The target is an EthD domain-containing protein from an uncultured Rubrobacteraceae bacterium: MTKAMFTLYRRTDMSGDQFRDYWQNTHALIAVKMPGLKKYVQNHALATEEGEPPIAGIAEVYFDSVETMQDALSSPEGEAAIADLQNFTDAEKTTTVVVDEVEVV

The starting design is an 87-residue minibinder: GKKFILRITKNGKTYEKTYNSDDPKDLDAIDADVNIMPQLFLVDPPEEAEEIGKKLAEKVYELIKKEKVKKKKVSFPFGVELEVEDE

In silico complex, binder last:
Amino acid sequence: MTKAMFTLYRRTDMSGDQFRDYWQNTHALIAVKMPGLKKYVQNHALATEEGEPPIAGIAEVYFDSVETMQDALSSPEGEAAIADLQNFTDAEKTTTVVVDEVEVV
Amino acid sequence: GKKFILRITKNGKTYEKTYNSDDPKDLDAIDADVNIMPQLFLVDPPEEAEEIGKKLAEKVYELIKKEKVKKKKVSFPFGVELEVEDE
Repeated sequence: MTKAMFTLYRRTDMSGDQFRDYWQNTHALIAVKMPGLKKYVQNHALATEEGEPPIAGIAEVYFDSVETMQDALSSPEGEAAIADLQNFTDAEKTTTVVVDEVEVV
Repeated sequence: GKKFILRITKNGKTYEKTYNSDDPKDLDAIDADVNIMPQLFLVDPPEEAEEIGKKLAEKVYELIKKEKVKKKKVSFPFGVELEVEDE
């Protein structure tokens, strides 16, 4: 199974609560439409008394293969999912990595 | 305005998206896509993909500022292309 991880940064014109709400309740509905997507995980960074963390969260997407992931990204649904990142993230700062997940326990 | 086409080909698969510089949403989209899609679609060389993204962004910015552009295709390593023309 192929996994991609996205490090997401909050737009400076949004509050932490607005970012978390949009990601969970609006963006998620767009992202889950990607063809071949097997699992979608949102890791929301915890806010502290000192404020919002620099990294707002990490998204994880799972596909059967690199080829299936590439097909999803080229689909209208994949294009919509990536395009929607600009509505709640600073997409210029987004980093991605494709990984081979090893579950140790 | 200008029409941009971002194209990335890897292992027989092709990502292709068209942007109109007169549309503010497309300007935002191309800024995000030039950063994200080389890292994601190319998979294997993440460091080189990030550098390609930076060069793509610089080229888009350069071409947007020009008054006129003849149809042009700019090639980058690893099957990445940027096409532009006046529209």

The site combines the target's helices, from Val66 to Glu92, with strands carrying Phe6, Thr96 and Val98. The binder's first helix rests Ile36, Met37 and Leu40 on a hydrophobic patch around target Phe6, Leu73 and Ile82, while its Asn35 and Gln39 hydrogen-bond to the target's backbone. Alongside, the binder's second strand meets a more polar edge that includes target Asp71 and Glu79. All structures and binding effects here are computed rather than measured, and could be mistaken.

## Round 1: D28N/L40M

The predicted affinity of D28N/L40M, set against the starting design, comes out behind. Both swaps add contacts from the first helix: Asn28 hydrogen-bonds to target Gln86, and the longer Met40 extends to target Met69, Thr96 and Val98. However, binder Lys13, Tyr15 and Ala32 each lose some packing, which may outweigh those gains. The starting design stays.

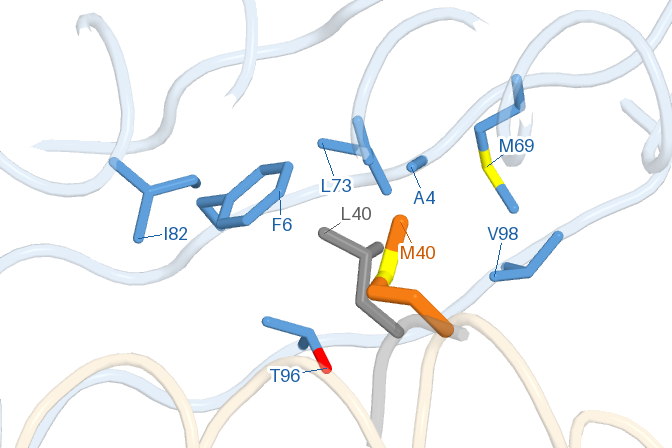
L40M among target Phe6, Met69, Leu73 and Thr96, with the old side chain gray, the new one orange and target residues blue. Here and below, any dashes link polar atoms that lie close in one sampled model; the discussion ignores those that don't recur across predictions.

## Round 2: D28N/N35H

Next is D28N/N35H, which is predicted to enhance binding. Neutral Asn28 packs against target Gln86 and forms a backbone hydrogen bond with it, where aspartate only grazed it. His35 gives up asparagine's bonds to the target backbone but still leans on target Glu92.

Binder Asp31 also gains a hydrogen bond to Gln86 and no longer sits near the like-charged Glu92, so reduced repulsion may contribute. Both swaps carry forward, with no way to divide the credit.

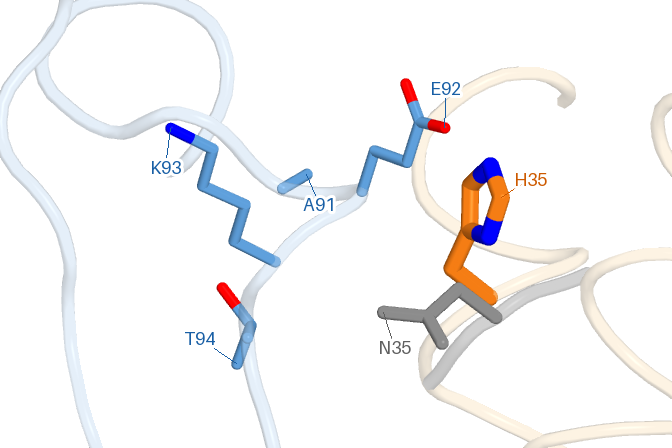
N35H beside target Ala91, Glu92 and Thr94.

## Round 3: D31A/Q39E

Grafting D31A/Q39E onto the best design so far greatly loosens its predicted grip. No reliable bound structure emerges, so only the old contacts offer clues. Alanine cannot keep binder Asp31's hydrogen bond to target Gln86. Binder Gln39 bonds to the backbone of target Thr94 and Thr96, and glutamate, though similar in shape, lacks the amide donor those bonds probably need.

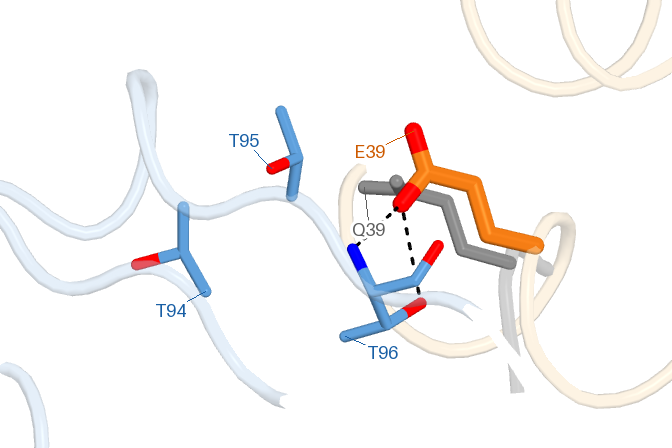
Q39E beside target Thr94, Thr95 and Thr96.

## Round 4: E16L/L40I

The computed affinity of E16L/L40I is far lower than that of the best design so far, and its placement is uncertain. Binder Glu16 only brushes target Glu79, whereas Leu40 nestles against target Phe6, Leu73 and Thr96. Isoleucine branches closer to the backbone and may fit that patch poorly, though either swap could be responsible.

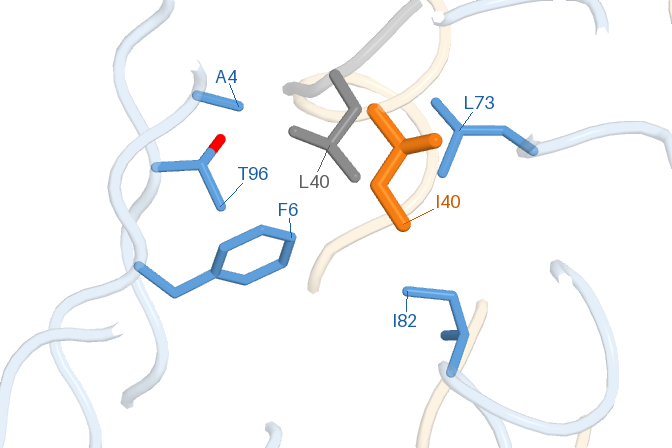
L40I laid onto the earlier design's pose, near target Phe6, Leu73 and Thr96.

## Round 5: Y15Q/N28T

In predicted affinity, Y15Q/N28T comes out far behind, with no dependable pose. Glutamine removes the binder ring that lies against target Ser74. Threonine, meanwhile, is less suited to helices than many residues and may not reproduce Asn28's fit against target Gln86.

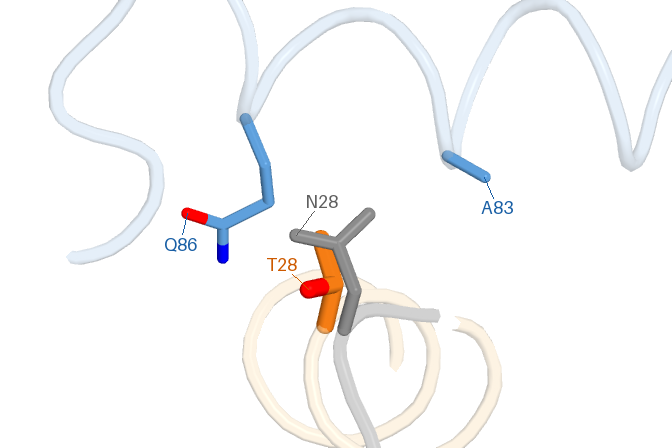
N28T near target Ala83 and Gln86.

## Round 6: I36A/Q39P

For I36A/Q39P, the prediction is sharply reduced binding, without a trustworthy complex to inspect. Alanine is probably too small to replace binder Ile36 against target Ile82 and Thr94. Proline removes the amide with which Gln39 can bond to the target backbone, and may also kink the binder's main contact helix.

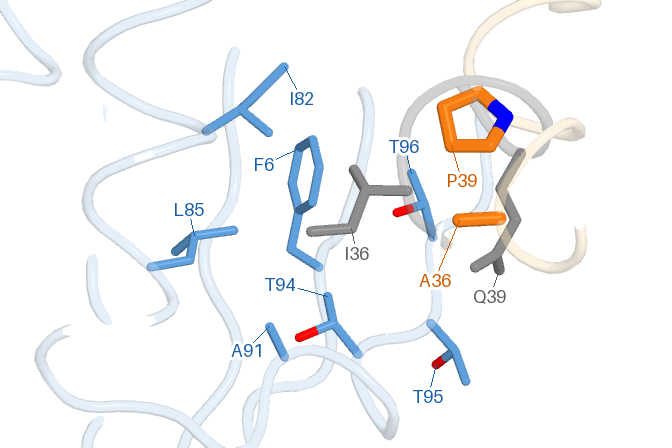
I36A and Q39P near target Ile82, Thr94 and Thr96.

## Round 7: M37L

Adding M37L to the best design so far loosens its modelled grip. Binder Met37 reaches target Leu73, while the shorter, branched leucine only skims target Ile82. Binder Lys13 and Ile36 lose packing too, and new polar contacts from Tyr15 and Lys17 to target Glu79 apparently fail to compensate. Methionine's reach seems useful here.

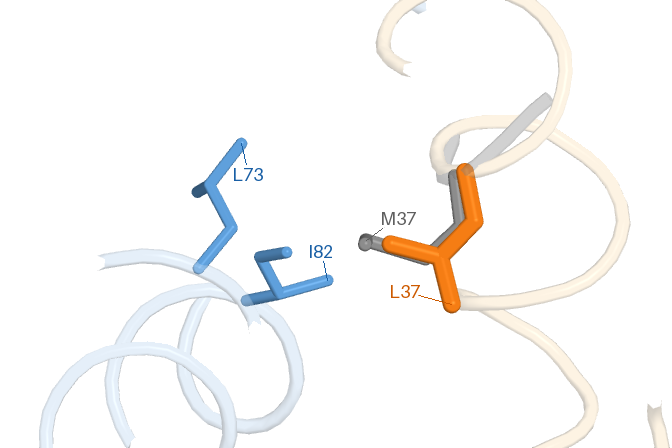
M37L near target Leu73 and Ile82.

## Round 8: K13M

Compared with the best design so far, K13M has lower predicted affinity. Lys13, on the binder's second strand, lies along target Glu67 and Gln70 and forms a salt bridge with Asp71. Methionine keeps only the Glu67 contact. Losing a positive charge at this acidic edge is the likely cost, even though binder Lys17 gains a salt bridge to target Glu79.

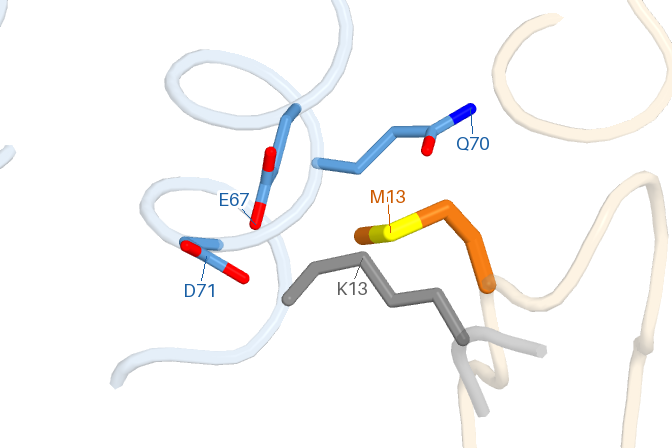
K13M beside target Glu67, Gln70 and Asp71.

## Round 9: Y15E/E50M

The computed affinity of Y15E/E50M falls far behind, and the bound arrangement is unresolved. Glutamate replaces the binder ring resting on target Ser74 and may be repelled by nearby target Glu79. Glu50, on the binder's second helix, hardly meets target Thr95, which makes position 15 the likelier culprit.

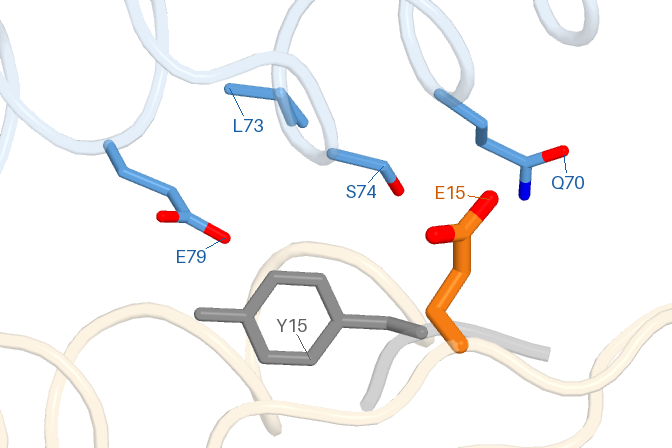
Y15E laid onto the earlier design's pose, near target Leu73, Ser74 and Glu79.

## Round 10: Y15I/M37Q

With Y15I/M37Q, the predicted call is much weaker binding and no settled pose. Isoleucine lacks the flat face that binder Tyr15 offers target Ser74, and glutamine puts a polar group where Met37 meets target Leu73. Every replacement of Tyr15 so far fares badly, but always alongside another swap.

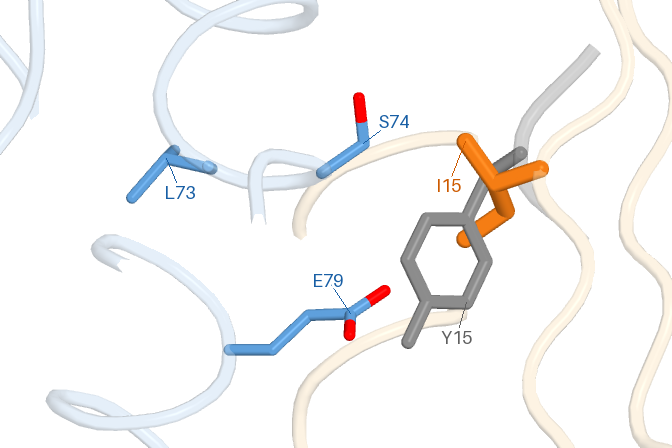
Y15I near target Leu73, Ser74 and Glu79.

## Round 11: I36L/I52D

Grafting on I36L/I52D greatly weakens the expected grip, leaving no credible docked structure. Leucine reshapes the binder side chain facing target Ile82 and Thr94. Ile52, on the second helix, has no lasting target contact, so a charged aspartate there may instead disturb the binder's own fold.

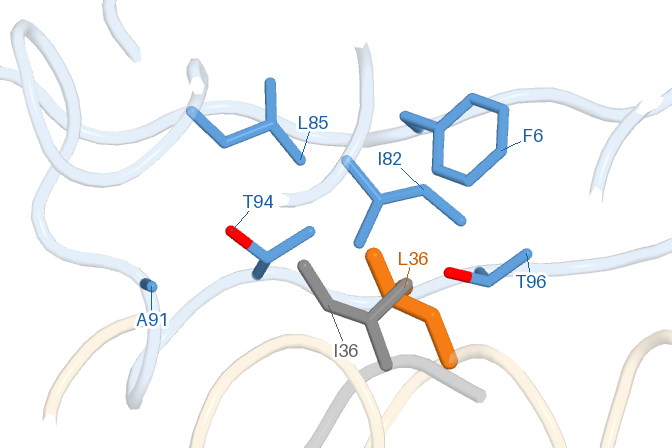
I36L among target Phe6, Ile82, Leu85 and Thr94.

## Round 12: L40M/E50K

The modelled affinity of L40M/E50K is higher than that of the best design so far. Flexible Met40 keeps leucine's contacts with target Phe6, Leu73 and Thr96 and adds Ala4 and Met69. Where Glu50 scarcely reached the target, Lys50 hydrogen-bonds to its Thr95 and the backbone of its Lys93.

Both swaps carry forward. L40M was also part of the losing pair in round 1, so either its value depends on its surroundings or Lys50 supplies the gain.

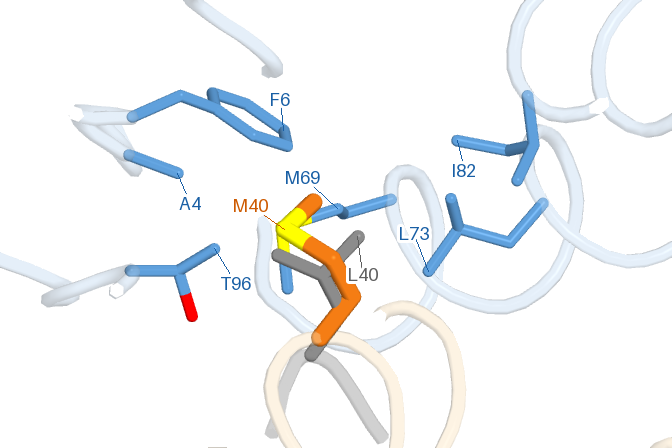
L40M among target Ala4, Phe6, Met69, Leu73 and Thr96.

## Round 13: A32S

Set against the best design so far, A32S comes out about even in predicted affinity. Serine preserves this helix position's packing against target Ile82 and Gln86 and adds a hydrogen bond to the Ile82 backbone. Binder Phe41 loses its backbone bond to target Gln70, perhaps cancelling the benefit. Ala32 stays.

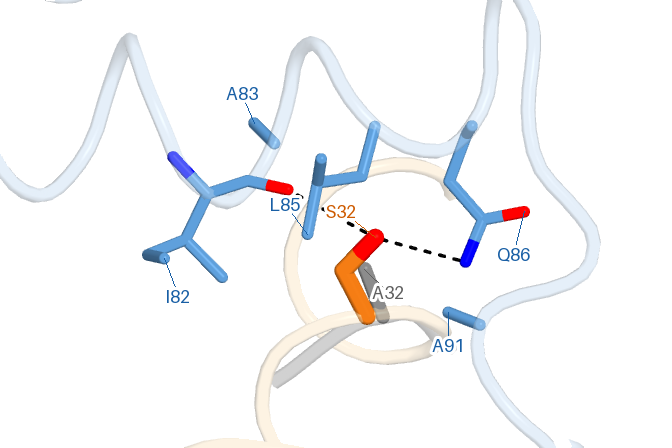
A32S near target Ile82, Ala83 and Gln86.

## Round 14: P45L

Next comes P45L, which is predicted to enhance binding. Neither proline nor leucine at this binder loop position holds a steady contact with the target, so the contacts do not explain the result. Removing proline's backbone constraint might let the loop settle more comfortably. Leu45 carries forward.

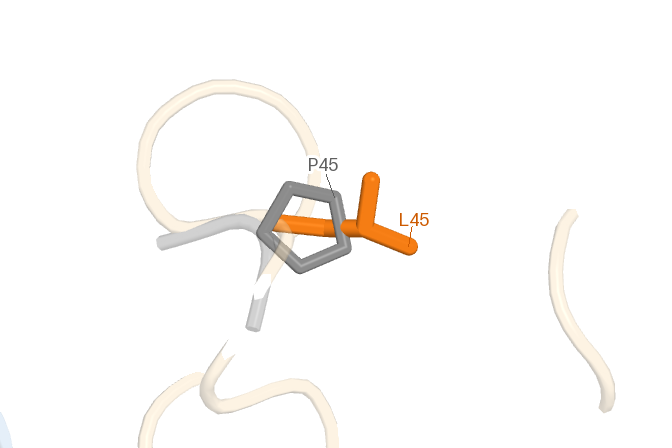
P45L, with no target residue close enough to be drawn.

## Round 15: D31Y

Putting D31Y into the best design so far loosens its computed grip. Binder Asp31 hydrogen-bonds to target Gln86, whereas the bulky tyrosine makes only glancing contact. A short hydrogen-bond acceptor seems to suit this spot better, and a new salt bridge from binder Lys13 to target Glu67 does not rescue the variant.

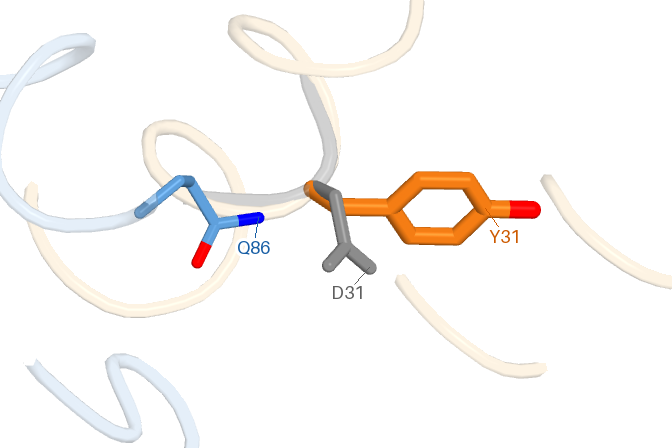
D31Y beside target Gln86.

## Round 16: K13L

The expected affinity of K13L is far lower than that of the best design so far. Leucine forfeits the salt bridge to target Asp71 and merely brushes target Gln70, while binder Asp31 loses its bond to target Gln86. Together with K13M, this suggests that position 13 needs charge more than hydrophobic bulk.

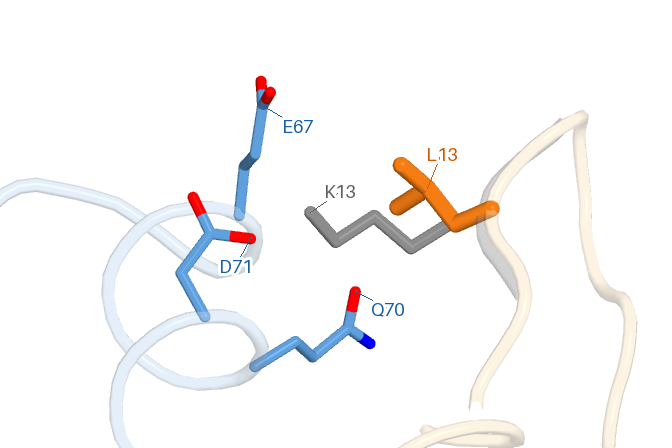
K13L beside target Glu67, Gln70 and Asp71.

## Round 17: M37D/M40L

M37D/M40L finishes far behind in predicted affinity, with no convincing pose. Binder Met37 now touches target Leu73 and Ile82 only lightly, but a charge beside those hydrophobic residues is probably costly. Returning to Leu40 may sacrifice contact with target Met69, although earlier designs tolerate leucine, so suspicion falls mainly on Asp37.

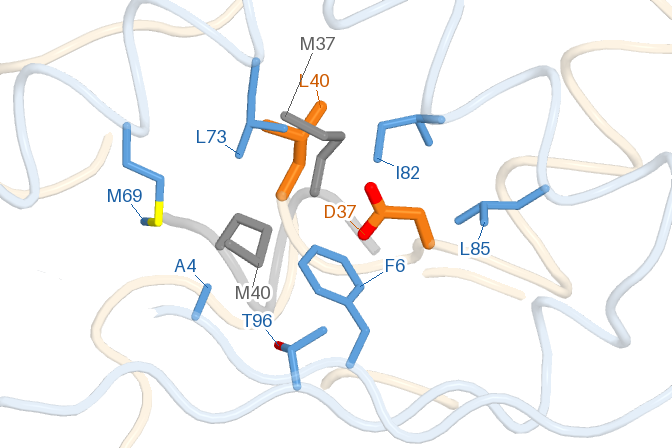
M37D and M40L laid onto the earlier design's pose, near target Phe6, Met69, Leu73 and Ile82.

## Round 18: Q39L/E58K

For Q39L/E58K, the prediction is greatly reduced binding, and the binder cannot be placed reliably. Leucine's side chain cannot replace Gln39's hydrogen bonds to the backbone of target Thr94 and Thr96. That loss is a plausible cause, though reversing the charge at binder Glu58, which has no regular target contact, could act indirectly.

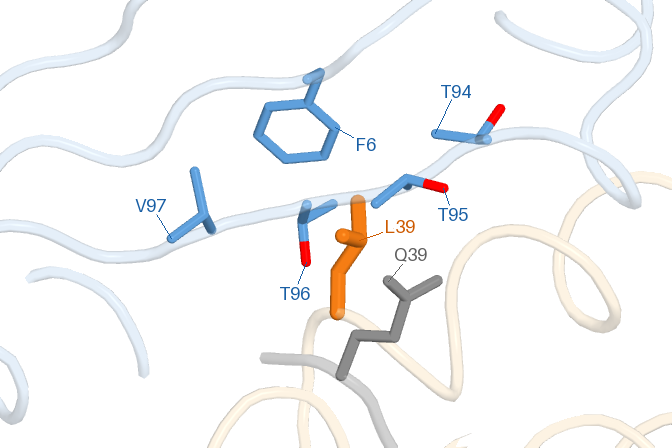
Q39L laid onto the earlier design's pose, beside target Thr94, Thr95 and Thr96.

## Round 19: N28A/I36L

Compared with the best design so far, N28A/I36L has far lower modelled affinity. Alanine loses binder Asn28's hydrogen bonds to target Ala83 and Gln86, along with most of its packing. Leu36 still meets target Ile82 and Thr94 and adds Phe6. The contacts point toward position 28, but both variants containing I36L fare badly, so leucine may share the blame.

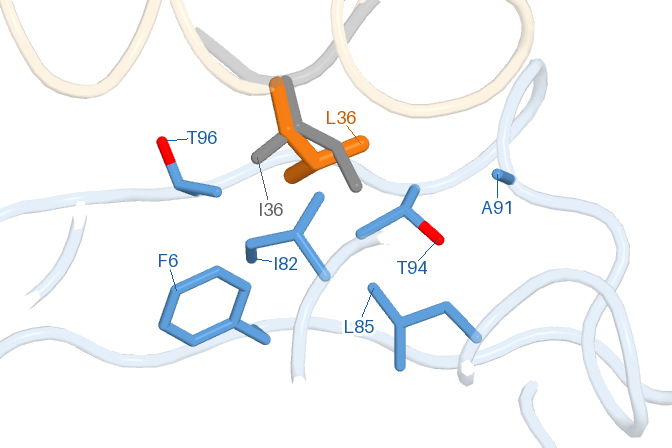
I36L among target Phe6, Ile82 and Thr94.

## The final design

The best design overall comes from round 14. It carries D28N/N35H/L40M/P45L/E50K and is predicted to bind far better than the start, with a confidently modelled interface.

Its sequence is: GKKFILRITKNGKTYEKTYNSDDPKDLNAIDADVHIMPQMFLVDLPEEAKEIGKKLAEKVYELIKKEKVKKKKVSFPFGVELEVEDE

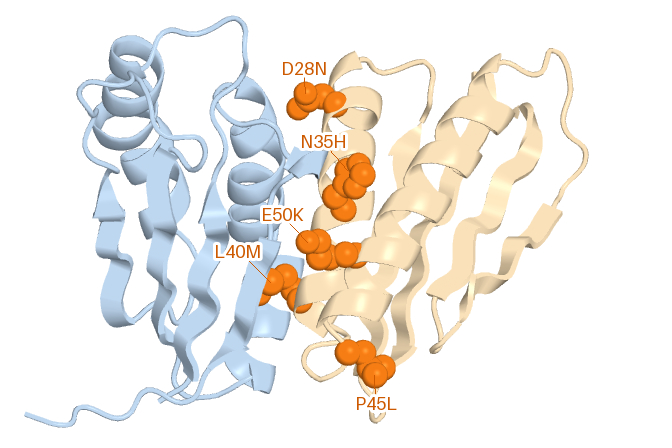
The final complex, with the target pale blue, the binder pale orange and side chains that differ from the start as orange spheres.

## What this target wants

The predictions favor a helix with a hydrophobic center and polar flanks. Binder Ile36, Met37 and Met40 face the patch around target Phe6, Leu73 and Ile82, with methionine preferred to leucine at 37. Around them, the favored design has an amide at 39 for the backbone of target Thr94 and Thr96, and small hydrogen-bonding residues at 28 and 31 for target Gln86.

At the edges, the predictions favor a positive charge at binder position 13 for target Asp71, probably an aromatic ring at 15, and leucine over proline at loop position 45. Binder His35 near target Glu92 and Lys50 near target Thr95 belong to improving pairs, though neither is tested alone.

The swaps to avoid are hydrophobic replacements for Lys13 and a bulky ring at 31. Paired swaps also argue, less directly, against polar residues at 37, shrinking Ile36, and giving up Tyr15 or the amides at 28 and 39.